User: A tryptophan sits in the middle of this site, with a second one close by in the same loop. What does a binder need to hold a surface like that? The target is a GDSL-type esterase/lipase family protein from an unclassified Methylobacterium, and the binder is a small helical protein.
Target sequence: MNLLRLIRASLKRGSLRAQRNLPVMGAAEPRGPILFMGDSITGLWGMHRTAQFIEHAFINRGIGGEMSGQVRARLAPAIAETQPTGVHILCGINDIAHRAAYGEDMDPRGNIAAMLAEARARGVRTWVGSLTPADWLIWGGIDPRDEITAMNAWLCDHAESMGAIYVDYHAVLATPSGSLLPEYSEDGLHLTPAGYAVMEPVLLAALQKQPHPPPWGTRPPRRSSGFG
Starting binder: MDTPEELALQAEILAIAAAEAKKHAIKLIKQRKSGEITREQAHERYEDYMAGAMSLIRIEFEAQGLNTKAIDGFPELLY

Modelled complex:
């Protein structure tokens, strides 16, 4: 069946459900809700691991295809809407693909630093995730490993100065050559449920750590256990 | 200004098409890994498929009376 006939047949049946953001469950979680900002890697995480996102009060705001500048533009509105006690940021692979396809440097390091500063200015704790492994991006026709390695080294070296905890997902997903193991991806970038399952212990361990406090003093947490 | 119903239909059509494009990309990646085609051939064939897919999506958007601007973002749904 050609694509046009497939589209029309599917619309006649009326049943392709849009992926929705998970309900906010943070009032039941003592830590408070963590807002996840990013691209398809973040968005698919909530789709593949819905029960984990509900259990931990994770709010998914990943949007497929977004570059760091687009993620940055949504950050302040998303914080205002969801009132999280923490933000997790993972983006930059689409900036690498865009530069390969169109020759434009979109400054993902600068955008990530600015997002971490914006969250810190609002008294929100911050985590920054490594780019996950990939050894070839079909849409850009490139091998991104050197750029992924350089970005992750920069994030690791600078997270503390940006008030964030670096979360090294790359270390648990990569082969020695910097590829994804086949059980973790079919296309070499987008993760299977098994891939996200090995990321989650790394994430949960990082969430137990304290980020640097906000520059202007103690921000009261959103309280599930406060006096009121 | 697009209505919420029009935006939902745009998203549904693009999601259906994106699912099919993903299957095609995986096929090309397997062919490259097996040595059947080169990296350059896989990328070129991917680009050819995407151009054709966008043309077909435009036909359906126009048949439904939808604003076609959202089609420009279709390739990025595969990232």
């Amino acid at each position: 069946m050609n694509l046009l006939r497939l589209i029309r047949a599917s619309l006649k049946r009326g049943s392709l459900r849009a992926q929705r953001n998970l309900p906010v469950m943070g009032a039941a979680e003592p830590r408070g809700p963590i807002l996840f900002m990013g691209d398809s890697i973040t968005g698919l995480w909530g789709m593949h691991r819905t029960a984990q996102f509900i259990e931990h009060a994770f709010i998914n705001r990943g949007i497929g295809g977004e570059m760091s500048g687009q993620v940055r533009a949504r950050l302040a509105p998303a914080i205002a809407e969801t009132q999280p006690t923490g933000v997790h940021i993972l983006c930059g692979i689409n900036d690498i693909a865009h530069r390969a396809a169109y020759g434009e440097d979109m400054d993902p390091r600068g955008n990530i630093a600015a997002m971490l500063a914006e969250a810190r200015a609002r008294g929100v704790r911050t985590w920054v995730g490594s780019l996950t492994p990939a050894d070839w991006l079909i849409w850009g026709g490139i091998d991104p490993r050197d750029e992924i390695t350089a970005m992750n080294a920069w994030l690791c070296d600078h997270a503390e100065s940006m008030g964030a905890i670096y979360v090294d997902y790359h270390a648990v997903l990569a082969t020695p050559s910097g590829s994804l193991l086949p059980e973790y991806s079919e296309d070499g970038l987008h993760l299977t449920p098994a891939g996200y399952a090995v990321m989650e212990p790394v994430l949960l361990a990082a969430l137990q750590k304290q980020p640097h406090p906000p520059p202007w003093g103690t921000r009261p947490p959103r309280r599930s256990s406060g006096f009121g | 200004m697009d209505t919420p119903e029009e935006l939902a239909l745009q998203a549904e059509i693009l999601a259906i098409a994106a699912a099919e494009a993903k299957k095609h990309a995986i096929k090309l990646i397997k062919q490259r890994k097996s040595g059947e085609i080169t990296r350059e051939q896989a990328h070129e064939r991917y680009e050819d498929y995407m151009a054709g897919a966008m043309s077909l999506i435009r036909i359906e958007f126009e048949a439904q009376g939808l604003n076609t601007k959202a089609i420009d973002g279709f390739p990025e749904l595969l990232y």

Model: The tryptophans are the target's Trp136 and Trp139, in a loop that also holds Asp135 and Ile138. In the starting model, the binder's helix 2 covers that loop. Its helix 1 lies along a greasy target helix containing Leu3, Ile7 and Leu11, and the binder's Glu60 forms a salt bridge with the target's Arg8. All of this, structures and binding effects alike, comes from computation; nothing was measured. Each candidate is compared with the reference, meaning the best design so far.

User: Take Arg32Pro + Glu76Arg, in helices 1 and 3. Does this pair leave predicted binding unchanged?

Model: No, predicted binding goes up, and both edits join the reference. The binder's Arg32 had packed on the target's Trp136, while Pro32 has no steady contact. Arg76 only grazes the target's Gly65 and Met67, and the binder's unchanged Leu56 now packs on the target's Leu4. These contacts don't clearly explain the gain, and the two edits can't be separated.

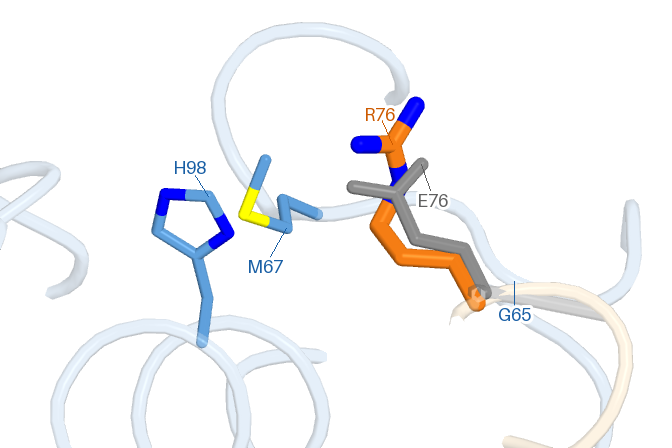
Glu76Arg near the target's Gly65, Met67 and His98, with the old side chain gray, the new one orange and target residues blue. Each close-up shows one of several predicted models, with close polar atoms joined by dashes; the text goes by what most predictions agree on, which may be fewer bonds.

User: True or false: Leu78His, in helix 3, would cost the binder some of its predicted binding.

Model: False; predicted binding is about the same, so the reference keeps Leu78. Leu78 lightly touched the target's Trp139 and His190, and His78 touches only His190. Nearby, the binder's Arg76 gains packing on Trp139, while its Tyr79 loses a backbone hydrogen bond to His190. Those shifts may roughly cancel.

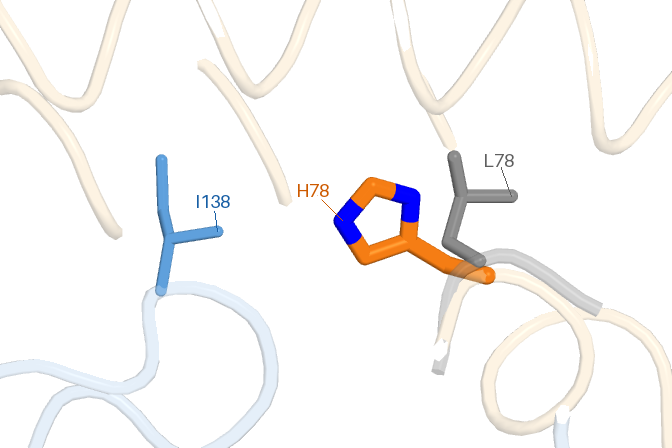
Leu78His, with the target's Ile138.

User: Is predicted binding gained or reduced with Ala11Val + Arg39Ile + Ile57Thr, spread over helices 1 and 2?

Model: Reduced, by a large margin, so none is carried forward. In the reference, the binder's Arg39 packs on the target's Trp136 and pairs with Asp135 through a salt bridge and a hydrogen bond to its backbone. Isoleucine has no charge to offer Asp135, which may contribute. The candidate has no reliable bound model, though, so its own contacts can't be read, and the three edits stay entangled.

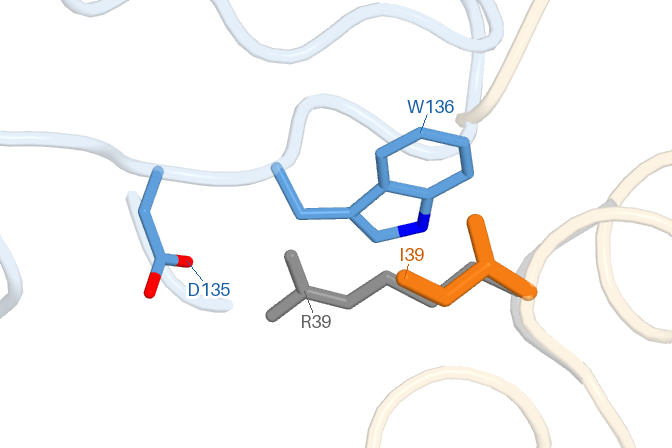
Arg39Ile laid onto the earlier design's pose, with the target's Asp135 and Trp136.

User: Does Leu28Phe + Ile29Val + Ala42Gln, across helices 1 and 2, render the binder less effective in the predictions?

Model: Yes, far less effective, and the reference stands. There, the binder's Leu28 and Ile29 pack on the target's Ile138, Ile29 also reaches Asp187, and Ala42 lightly touches Ile138. The edits change side-chain size at all three places, so a disturbed fit around Ile138 is possible. With no dependable pose for the candidate, that remains a guess.

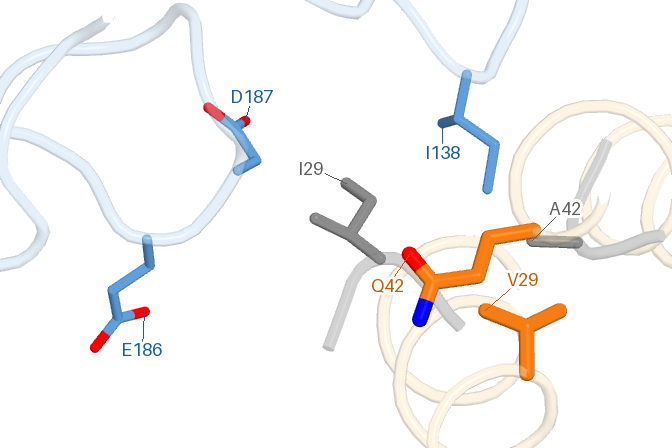
Ile29Val and Ala42Gln laid onto the earlier design's pose, with the target's Ile138, Glu186 and Asp187.

User: Does Arg39Asn + Ile59Met, in helix 2, leave predicted binding unchanged?

Model: No, predicted binding goes down, and neither edit is kept. The binder's Asn39 still packs on the target's Trp136 but loses both the salt bridge and the hydrogen bond to Asp135. Met59 keeps a light touch on the target's Leu4 and loses one on Arg8. Losing the positive charge opposite Asp135 is a likely factor, though Ile59Met may share the blame.

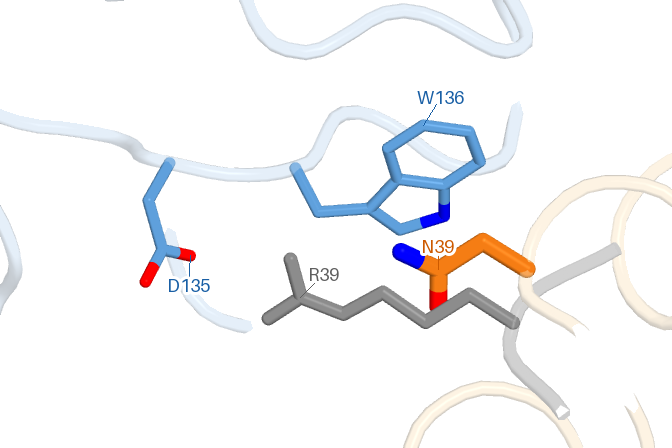
Arg39Asn beside the target's Asp135 and Trp136.

User: True or false: Tyr79Arg, in the binder's final loop, would cost it some predicted binding.

Model: False; it gains predicted binding, and Arg79 enters the reference. The residue's backbone hydrogen bonds to the target's Ser40 and His190 survive the swap. The side chain still packs on Trp139, but it gives up the target's Asn94 and Ala97 for Gly65. Arginine's long, charged side chain may suit this partly polar edge better than tyrosine's ring.

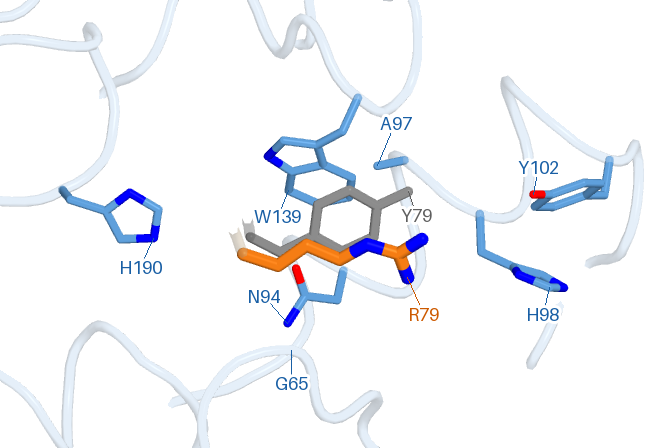
Tyr79Arg among the target's Gly65, Asn94, Ala97, His98, Tyr102, Trp139 and His190.

User: Is predicted binding gained or reduced with Glu12Lys + Ala25Gln + Glu47Gln, two edits in helix 1 and one in helix 2?

Model: Gained, by a large margin, and all three edits are carried forward. The binder's Lys12 packs on the target's Leu11, as Glu12 did. Gln25 packs on Ile138, which Ala25 only brushed. Gln47's side chain hydrogen-bonds to the backbone of Trp139, where Glu47 made just a light touch. The binder's unchanged Lys22 also forms a salt bridge with the target's Asp187. The new polar contacts plausibly help, but no single edit can claim the gain.

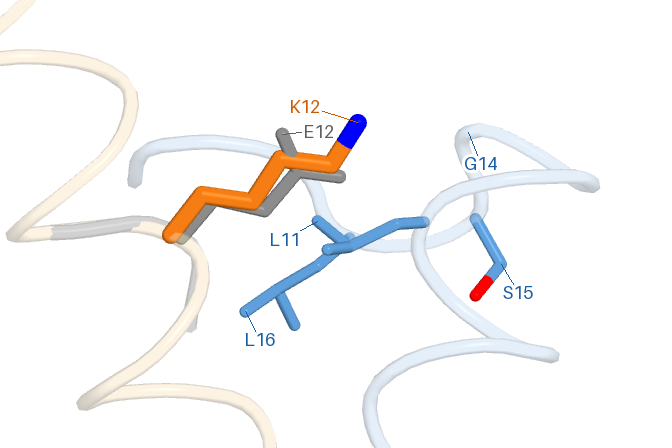
Glu12Lys near the target's Leu11, Gly14, Ser15 and Leu16.

User: Does Leu78Ile, in helix 3, render the binder less effective in the predictions?

Model: Yes, less effective, so Leu78 stays. The binder's Ile78 keeps its faint contact with the target's His190 but loses the one with Trp139. Elsewhere, the binder's Lys30 gains a salt bridge with the target's Glu186, which evidently doesn't rescue the prediction. Such small contact changes don't really explain the drop.

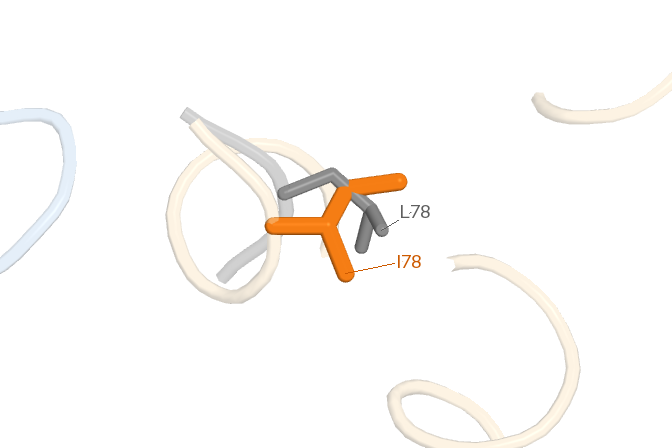
Leu78Ile, with no target residue close enough to be drawn.

User: Does Lys12Phe + Gln25Tyr + Gln47Leu, at the three positions edited together before, leave predicted binding unchanged?

Model: No, predicted binding falls sharply, and the reference keeps Lys12, Gln25 and Gln47. Leucine can't make the side-chain hydrogen bond that the binder's Gln47 gives the backbone of the target's Trp139. Phenylalanine and tyrosine are also bulky replacements where the binder meets Leu11 and Ile138. Either could matter, but the model gives no trustworthy placement to check.

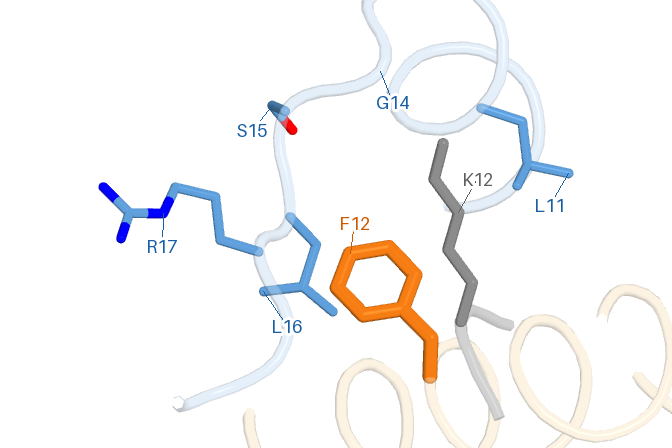
Lys12Phe laid onto the earlier design's pose, with the target's Leu11, Gly14, Ser15, Leu16 and Arg17.

User: True or false: Ala17Gly + Gln25Ala + Leu78Asn, in helices 1 and 3, would cost the binder some predicted binding.

Model: True, a great deal is lost, and the reference is unchanged. In it, the binder's Ala17 packs on the target's Leu3, Gln25 packs on Ile138, and Leu78 lightly touches Trp139 and His190. Glycine and alanine offer less side chain for packing, a possible reason. The binding pose is too uncertain to show which edit does the damage.

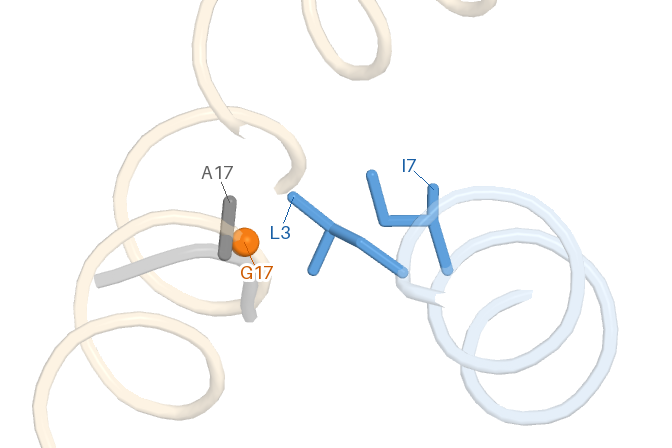
Ala17Gly laid onto the earlier design's pose, with the target's Leu3 and Ile7.

User: Is predicted binding gained or reduced with Arg79Leu, back in the final loop?

Model: Reduced, by a large margin, so Arg79 remains. This edit stands alone, yet the listed contacts look healthy. The binder's Leu79 keeps the backbone hydrogen bonds to the target's Ser40 and His190, still packs on Trp139, and adds Gly65 and Asn94. Packing therefore doesn't explain the loss; the missing positive charge might.

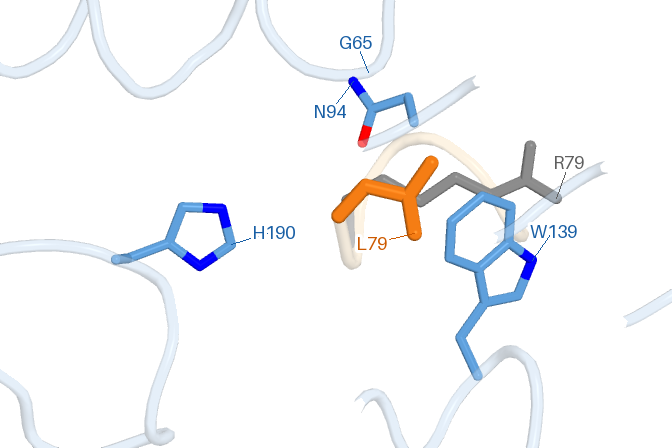
Arg79Leu near the target's Gly65, Asn94, Trp139 and His190.

User: Does Ala17Asp + Lys22Ile + Gln25Ala, all in helix 1, render the binder less effective in the predictions?

Model: Yes, far less effective, and none is adopted. Aspartate would put a charge where the binder's Ala17 meets the greasy Leu3 of the target, and isoleucine can't keep Lys22's salt bridge with Asp187. Both are plausible costs. The candidate's pose is unresolved, so the blame can't be divided among the three.

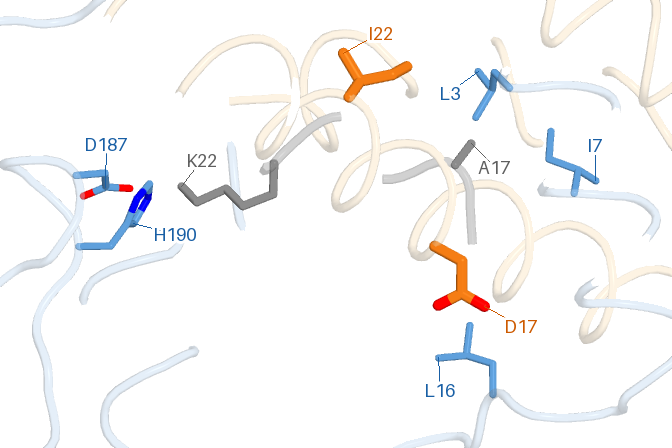
Ala17Asp and Lys22Ile laid onto the earlier design's pose, with the target's Leu3, Ile7, Leu16, Asp187 and His190.

User: Does Leu56Val, in helix 2, leave predicted binding unchanged?

Model: Yes, it's about the same, and the reference keeps Leu56. The binder's Val56 packs on the target's Leu3 and Leu4, which Leu56 only grazed, while the binder's Ala17 loses its packing on Leu3. One greasy side chain replaces another, so a near-even trade is reasonable.

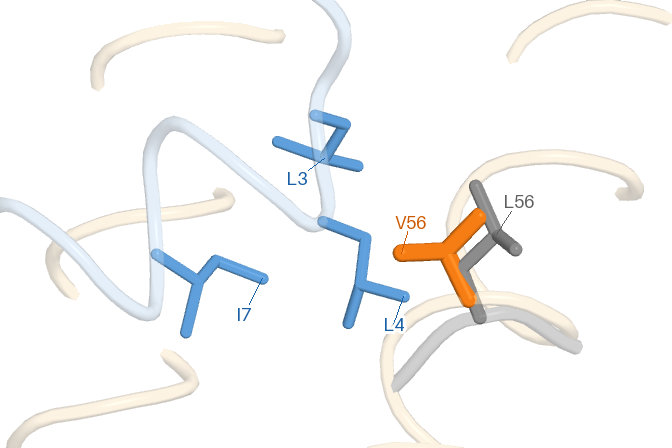
Leu56Val against the target's Leu3, Leu4 and Ile7.

User: True or false: Lys22Ile + Ile26Leu, both in helix 1, would cost the binder some predicted binding.

Model: True, and the predicted loss is large; the reference stays put. The binder's Ile22 has no steady contact, so Lys22's salt bridge with the target's Asp187 is gone. Leu26 packs on Asp187, whereas Ile26 packed on Glu186. Losing the charge pairing is the likelier culprit, but the edits weren't tried separately.

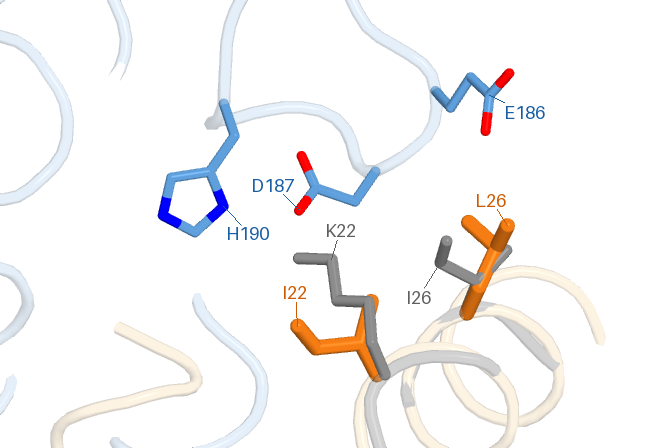
Lys22Ile and Ile26Leu near the target's Glu186, Asp187 and His190.

User: Is predicted binding gained or reduced with Ile26Tyr + Arg39His, in helices 1 and 2?

Model: Reduced, again by a lot, and neither edit is kept. The binder's His39 still packs on the target's Trp136 but loses the salt bridge and hydrogen bond to Asp135. Tyr26 still packs on Glu186, yet the binder's Lys22 loses its salt bridge with Asp187, and Ile29 its packing there. Weaker charge pairing fits the result, with the two edits' shares unknown.

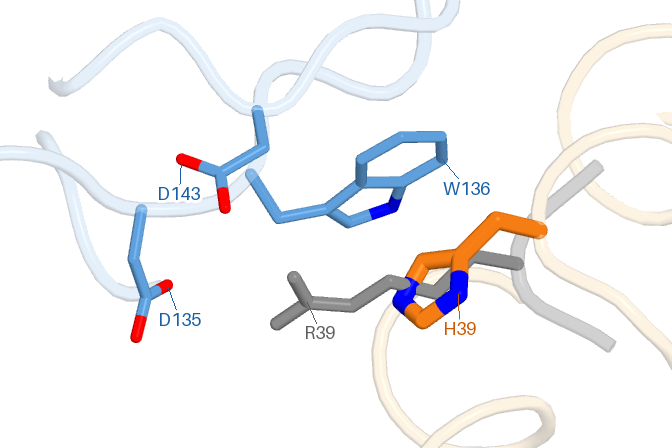
Arg39His near the target's Asp135, Trp136 and Asp143.

User: Does Arg39His + His43Phe + Tyr49His, all in helix 2, render the binder less effective in the predictions?

Model: Yes, less effective, so the reference holds. His39 again keeps Trp136 and loses the pairing with the target's Asp135. The binder's Phe43 still packs on Trp139, Gly140 and Gly141, but can't make the side-chain hydrogen bonds that His43 gives the backbones of Ile138 and Gly141. Tyr49's faint touch on Leu3 also goes. Lost polar contacts probably matter, despite a new salt bridge between the binder's Lys33 and Asp135.

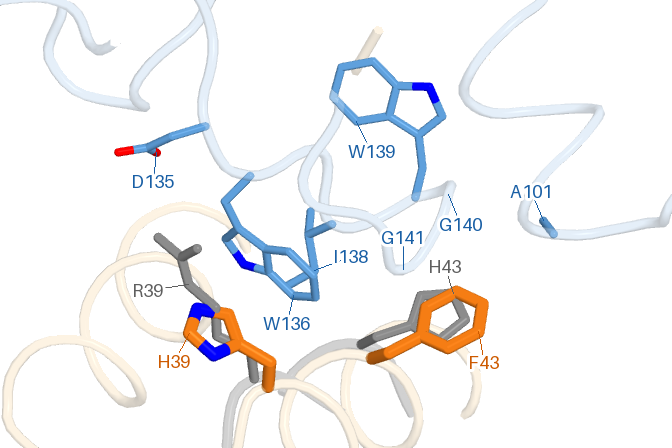
His43Phe and Arg39His near the target's Ala101, Asp135, Trp136, Ile138, Trp139, Gly140 and Gly141.

User: Which design is the overall best, and how does it differ from the start?

Model: It is the reference carrying Glu12Lys, Ala25Gln, Arg32Pro, Glu47Gln, Glu76Arg and Tyr79Arg. Its predicted binding is far better than the starting design's.
Final binder: MDTPEELALQAKILAIAAAEAKKHQIKLIKQPKSGEITREQAHERYQDYMAGAMSLIRIEFEAQGLNTKAIDGFPRLLR

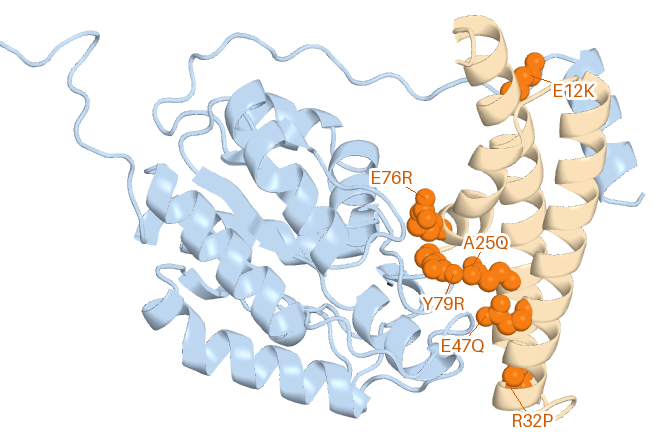
The whole final complex, with the target pale blue, the binder pale orange and the side chains that differ from the start as orange spheres.

User: So what does this target want from a binder?

Model: The predictions favor a greasy helix 1 with charged and polar residues at chosen points. The binder's Ile13, Ile16 and small Ala17 pack along the target's Leu3, Ile7 and Leu11; glycine and aspartate at 17 appear only in losing combinations. Lys22 suits Asp187, and both candidates that replace it with isoleucine fall far behind, though always alongside other edits.

Over the tryptophan loop, position 39 favors arginine, which can pack on Trp136 and pair with Asp135. Asparagine, histidine and isoleucine all come with losses there, never tested alone. His43 and Gln47 offer side-chain hydrogen bonds to the loop's backbone, so greasy replacements look risky. Gln25 and Ile29 pack on Ile138.

At the edge, position 79 gives the cleanest lesson: arginine is predicted to beat tyrosine, and leucine does much worse. Position 78 tolerates histidine but not isoleucine, and position 56 accepts leucine or valine. Above all, avoid trading away a charge or hydrogen bond merely to keep the packing: several candidates still cover the tryptophans and are predicted to bind less well.